The target is small, acid-soluble spore protein I from Bacillota.

Target sequence: MRSDYMDIRKALLTKLHNSSPDELKEIINGGIASKEETILPGLGVLFEEYYNSLNSMQQDAMIHAISSLLK

Starting minibinder sequence: MTLEELKGMTKEELRAQKILMGFDIIIRSARKKLRVKKAAKEAGLPSAEPGVRIVRRIQRENLAEANELFKKAEEAQ

In silico complex, binder last:
Amino acid sequence: MRSDYMDIRKALLTKLHNSSPDELKEIINGGIASKEETILPGLGVLFEEYYNSLNSMQQDAMIHAISSLLK
Amino acid sequence: MTLEELKGMTKEELRAQKILMGFDIIIRSARKKLRVKKAAKEAGLPSAEPGVRIVRRIQRENLAEANELFKKAEEAQ
Repeated sequence: MRSDYMDIRKALLTKLHNSSPDELKEIINGGIASKEETILPGLGVLFEEYYNSLNSMQQDAMIHAISSLLK
Repeated sequence: MTLEELKGMTKEELRAQKILMGFDIIIRSARKKLRVKKAAKEAGLPSAEPGVRIVRRIQRENLAEANELFKKAEEAQ
């Protein structure tokens, strides 16, 4: 049993449950501005939720945009 | 969470707790910033920046305190 390991994905989603768009914007902006590495898993969970909610065409468009930023 | 509780954790558990505590601090600060902005708007103030600056300073302090706490726990491993 993995009793000592907490499911970070589930825990982060629970902390964000019922967040309004205004709250999420402040969380994302505040997290980025903090420059703390500890915000990265939370941003990652949000990315997963959004990415997985999209259809293939939307996913491709999103990835294309991100790819152009990494050049 | 106390230093003594953290000292009893494995390295993997400490990593998870550090992530969760850091994110908790950021979430709480973001929600407080929103409340400060709403209060300033309701009071007719020209800007919420004075109150937001205070919240931002407290967030930095809380993150620094958490980072130091976890540093001490990691050193005890």

All structures and binding effects described here are computed rather than measured, so however plausible, they remain predictions.

## Trial 1: Positions 20 and 34

The binder mutations L20->S and L34->D are predicted to diminish binding sharply. Originally, L20 rests against target M6, A11, L12 and K15, and L34 against target D22 and E23. The mutant cannot be placed reliably. Serine probably gives up nonpolar contact, while aspartate brings a negative charge to an acidic patch. The starting sequence remains the working design.

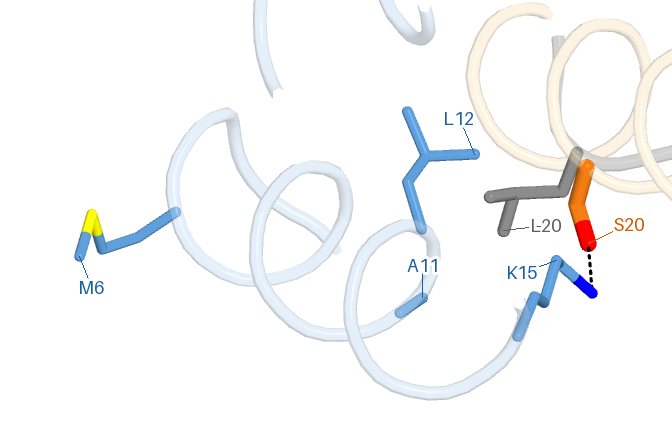
L20->S beside target M6, A11, L12 and K15, with the old side chain gray, the new one orange and target residues blue. Only one of the repeated predictions is pictured each time, with dashes for its possible hydrogen bonds; a bond that most other predictions lack is treated as absent in the text.

## Trial 2: Positions 30 and 34

With A30->L and L34->R, predicted affinity falls steeply. Binder A30 lies against target E26 and I27, where leucine may be too large. Arginine might seem suited to target D22 and E23, but no dependable complex emerges, and the two effects cannot be separated.

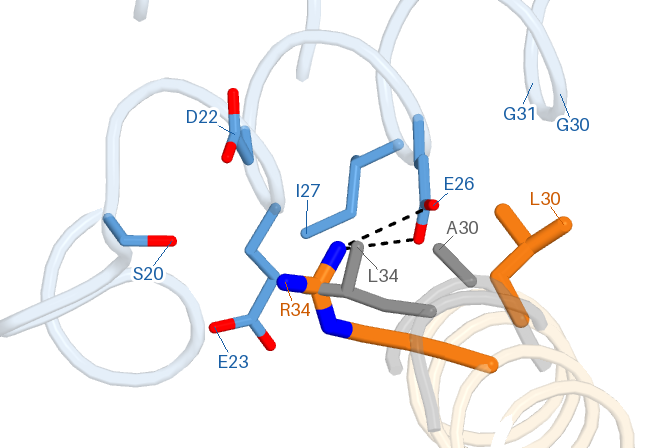
A30->L and L34->R near target D22, E23, E26 and I27.

## Trial 3: Positions 15 and 19

Combining R15->I with I19->R makes the modelled interaction weaker. Binder position 15 loses its faint contact with target I8. R19 still meets target I8 and P41, as isoleucine does, but its charge is probably a poor match for these nonpolar partners.

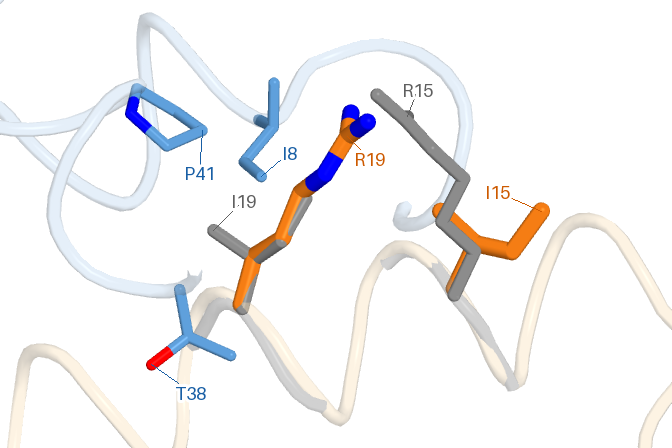
R15->I and I19->R with target I8, T38 and P41.

## Trial 4: Positions 8 and 20

G8->K and L20->I leave predicted affinity essentially unchanged. Neither residue at binder position 8 engages the target consistently. I20 keeps target A11 and K15 but lets go of M6 and L12, while binder R31 gains a hydrogen bond to target S19 and contact with E23. These changes may offset each other, and neither mutation is kept.

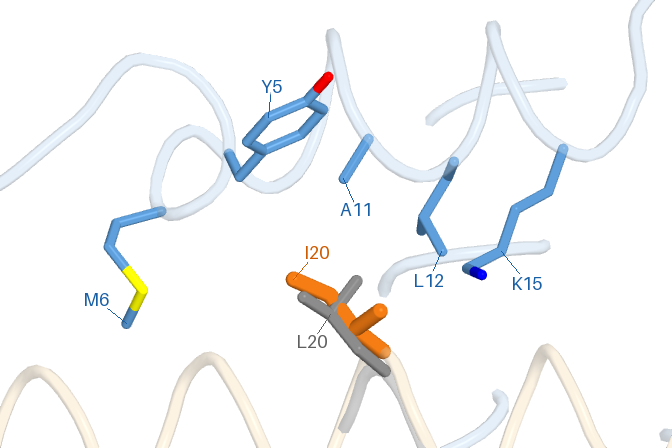
L20->I among target M6, A11, L12 and K15.

## Trial 5: Position 59

Q59->F, in the binder's third helix, is expected to reduce affinity. Glutamine only grazes target G30 and S34, whereas phenylalanine settles against S34, and binder I26 gains contact with target I27. These added contacts do not explain the decline.

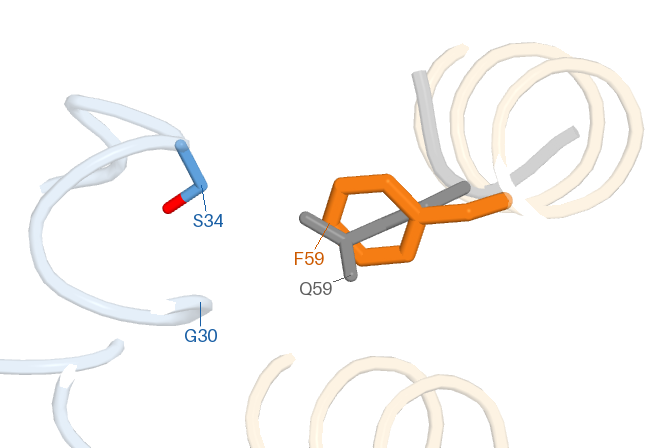
Q59->F beside target G30 and S34.

## Trial 6: Position 30

A30->V alone makes the modelled interaction much weaker. Alanine fits against target E26 and I27, but with valine no reliable binding arrangement is found. Together with the leucine in trial 2, this suggests that the binder's second helix runs too close to the target here for a larger side chain.

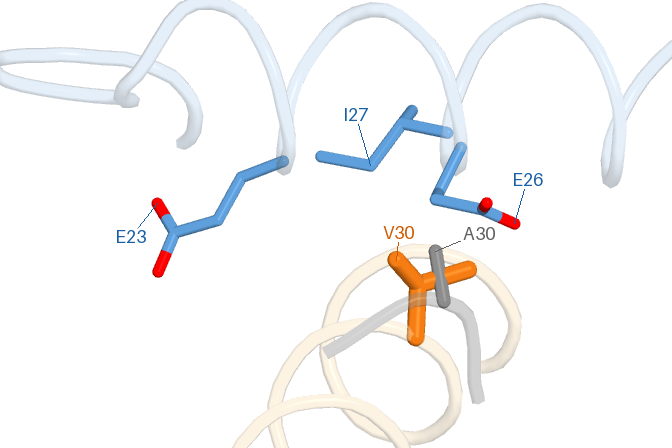
A30->V facing target E23, E26 and I27.

## Trial 7: Positions 20 and 30

L20->I paired with A30->G is predicted to boost binding, and both enter the working design. I20 again contacts target A11 and K15, while G30 only brushes target E26 and I27. Binder R31 gains its links to target S19 and E23, and target I27 now meets binder I26 instead of F23. Since trial 4 includes L20->I without benefit, glycine may be allowing a closer fit, although it is never tested alone.

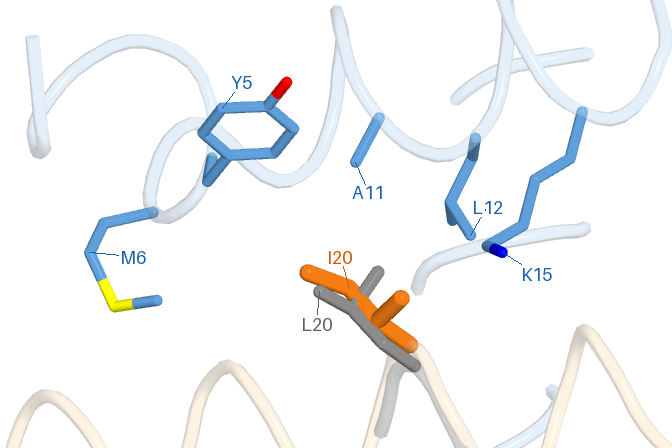
L20->I with target M6, A11, L12 and K15.

## Trial 8: Positions 16 and 19

After A16->L and I19->T, predicted affinity falls. Both positions still touch target I8, and T19 retains target P41, but binder K18 parts from target T38 and binder I26 from target I27. Extra bulk at 16 could shift the helix, or the smaller, polar threonine could cover the nonpolar surface less well.

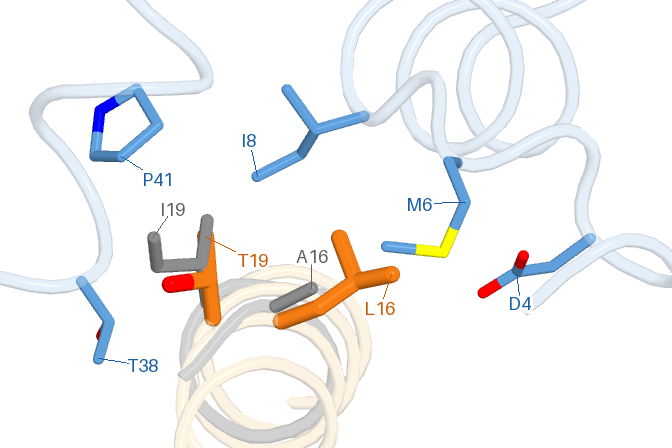
A16->L and I19->T near target M6, I8, T38 and P41.

## Trial 9: Position 27

The binder mutation I27->M is expected to reduce affinity. Isoleucine contacts target K15, L16 and I27, whereas methionine misses L16. Binder K18 and I26 also lose target T38 and I27, respectively. A compact, branched side chain seems to fill this site better than a long, flexible one.

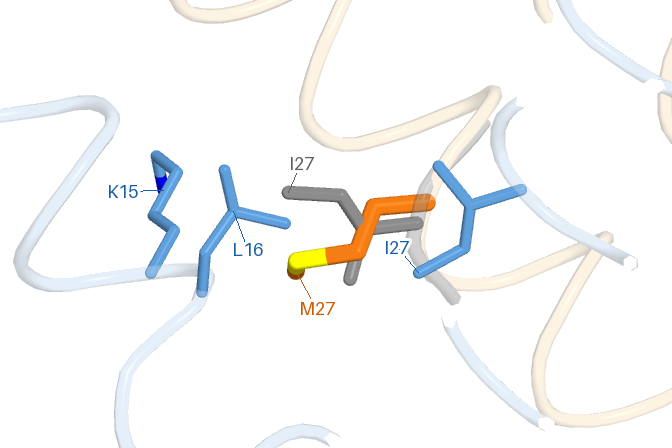
Binder I27->M against target K15, L16 and I27.

## Trial 10: Positions 24 and 31

Together, D24->Y and R31->Q are predicted to diminish binding greatly. Y24 lies against target L12 and K15 but cannot reproduce aspartate's salt bridge to K15. The shorter Q31 loses arginine's hydrogen bonds to target S19 and the K15 backbone, and scarcely reaches E23. Either polar loss could account for the result.

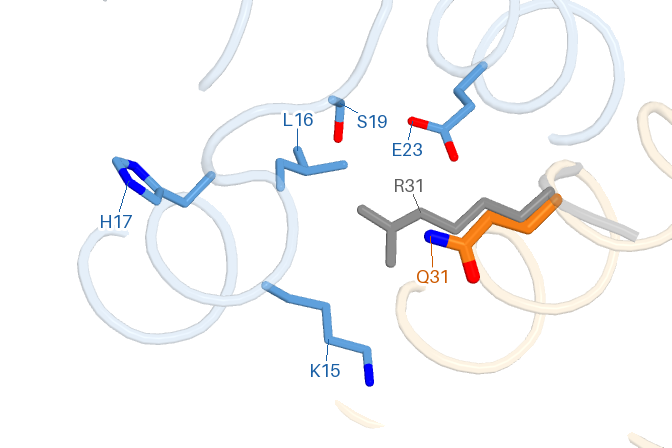
R31->Q near target K15, S19 and E23.

## Trial 11: Position 19

The modelled interaction gets weaker with I19->L. Leucine keeps target P41 but trades I8 for T38. Meanwhile, binder K18 loses target T38 and binder I20 picks up target M6. Because leucine and isoleucine are isomers, the preference probably reflects shape: hydrophobicity alone appears insufficient here.

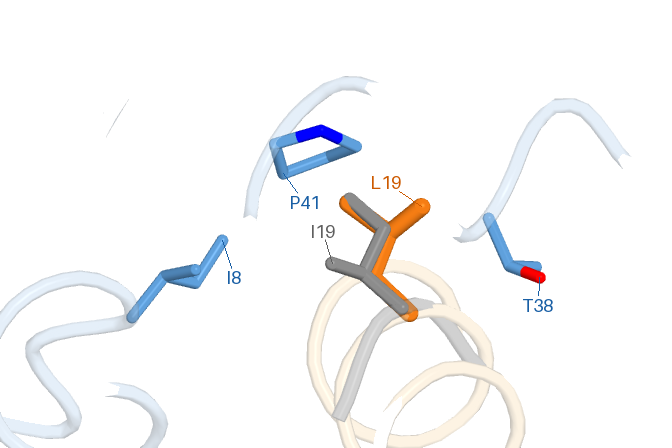
I19->L among target I8, T38 and P41.

## Trial 12: Position 15

With R15->Y, predicted affinity rises, and tyrosine joins the working design. Where arginine only skims target I8, tyrosine rests against it, plausibly because a broad ring offers a better nonpolar surface. Binder I19 also gains target T38, and binder F23 regains target I27.

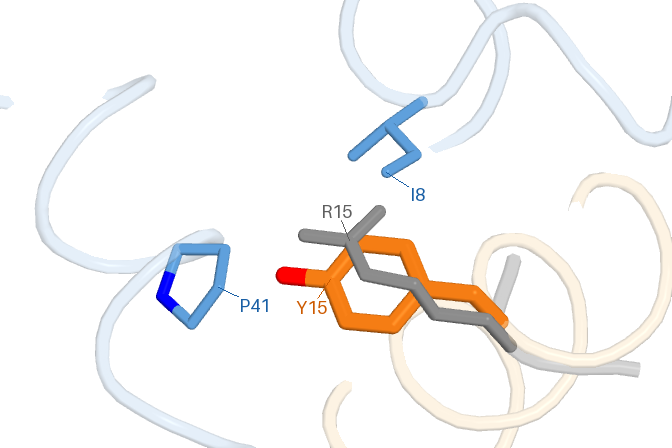
R15->Y beside target I8 and P41.

## Trial 13: Positions 16 and 63

A16->M with L63->A is expected to reduce affinity substantially. Binder position 16 shifts from target M6 and I8 to Y5 and M6, while A63 still touches target E36. Binder K18 loses target T38, and binder F23 exchanges target I27 and L43 for L16. The helix may be displaced by added bulk at 16, reduced support from 63, or both.

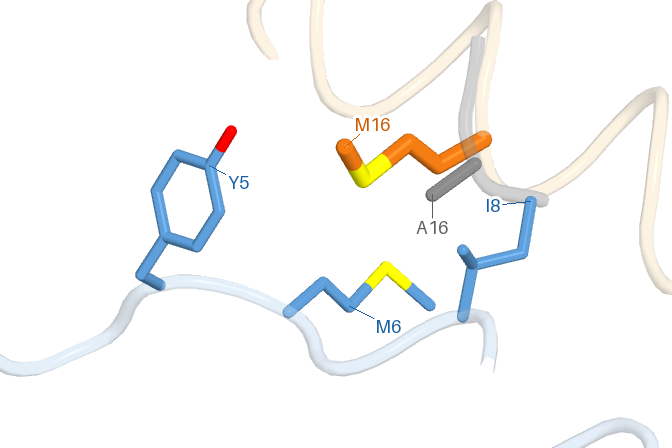
A16->M near target Y5, M6 and I8.

## Trial 14: Positions 17 and 23

Predicted affinity falls when Q17->V accompanies F23->Y. Binder position 17 gives up target Y5 for a glancing contact with M6. F23 occupies a largely nonpolar pocket formed by target L12, I27, I39, G42 and L43. Tyrosine hydrogen-bonds to the backbone of target I39 and L43 but loses packing against I27 and L43, and binder D24 sits less snugly against target K15.

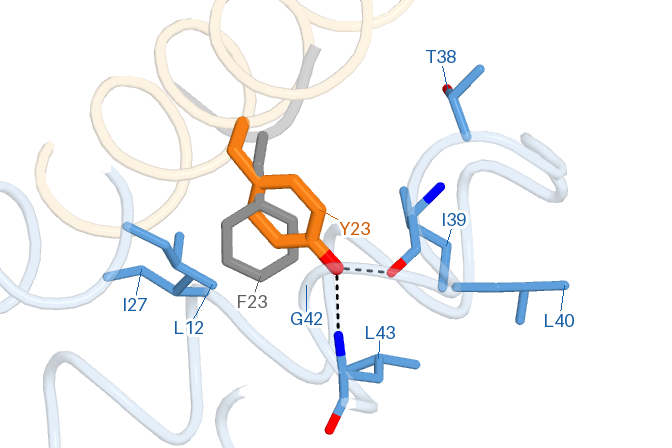
F23->Y among target L12, I27, I39, G42 and L43.

## Trial 15: Position 26

I26->R makes the modelled interaction far weaker. Isoleucine covers target I27, G31 and I39, while arginine keeps only I39 and forms a salt bridge with target E36. Binder R31 also gains a salt bridge, to target E23, but binder F23 loses target I27 and L43. The new charge pairs apparently cannot repay the disturbed hydrophobic packing.

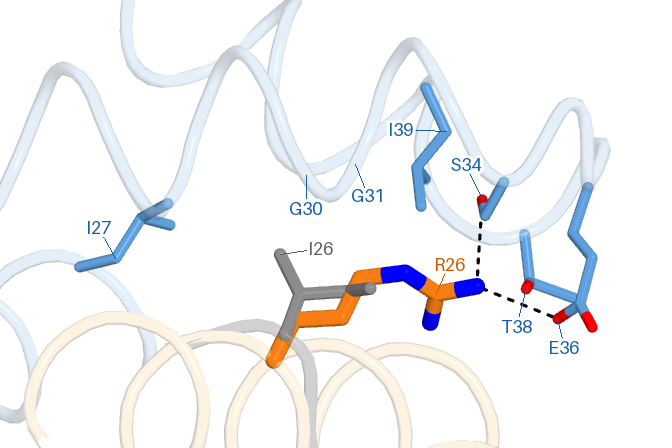
I26->R with target I27, G31, E36 and I39.

## Trial 16: Position 23

On its own, F23->Y is predicted to diminish binding severely. Tyrosine again gains backbone hydrogen bonds to target I39 and L43 while losing packing against I27 and L43. Accommodating the hydroxyl probably pulls the ring out of its best fit. The milder decline in trial 14 suggests that Q17->V partly compensates there.

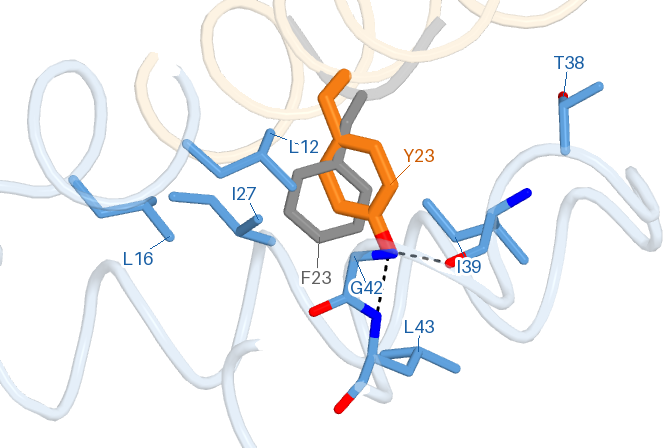
F23->Y surrounded by target L12, L16, I27, I39, G42 and L43.

## Trial 17: Positions 17 and 22

Q17->L and G22->F are expected to enhance affinity, and the working design takes both. L17 leaves target Y5 and only lightly meets M6. F22 lies against target T38, where glycine makes no lasting contact. The added ring surface is an attractive explanation, but the mutations are not tested separately, and position 17 may contribute too.

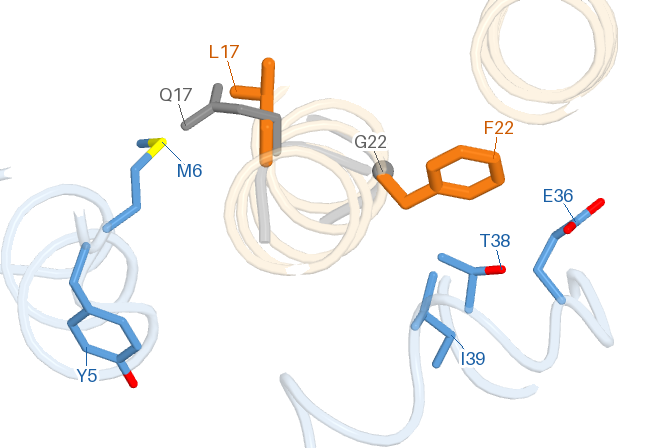
Q17->L and G22->F near target Y5, M6, T38 and I39.

## What the target wants from a binder

The best design overall comes from trial 17 and carries R15->Y, Q17->L, L20->I, G22->F and A30->G. Its predicted binding is far stronger than that of the starting design, and its interface is modelled with confidence.

Final sequence: MTLEELKGMTKEELYALKIIMFFDIIIRSGRKKLRVKKAAKEAGLPSAEPGVRIVRRIQRENLAEANELFKKAEEAQ

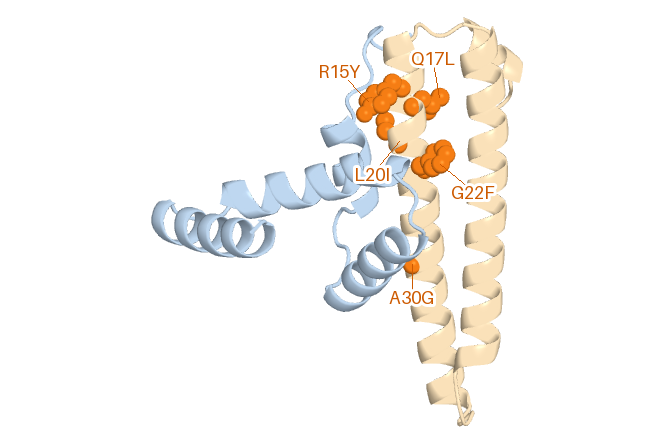
The final complex, with the target pale blue, the binder pale orange and side chains that differ from the start as orange spheres.

The predictions favor a closely fitted hydrophobic face on the binder's second helix. At its center, F23 fills the pocket around target L12, I27, I39, G42 and L43, flanked by isoleucines at binder positions 19, 20, 26 and 27. Toward the edge, they favor tyrosine at 15 near target I8, and phenylalanine at 22 against target T38 in combination with leucine at 17. Binder position 30 does best when very small, and probably so does 16.

Around this face, the favored design retains complementary polar groups. Binder D24 and K37 form salt bridges with target K15 and E26, while binder R31 and N67 hydrogen-bond to target S19 and E36, respectively. Binder L34 rests near target D22 and E23, and binder L63 against target E36. None of these positions is tested individually.

The predictions disfavor bulk at binder position 30, a hydroxyl on the ring at 23, arginine at 26, and even conservative changes of shape at 19 and 27. Against this target, a new hydrogen bond or salt bridge is not expected to make up for lost packing at the center of the interface.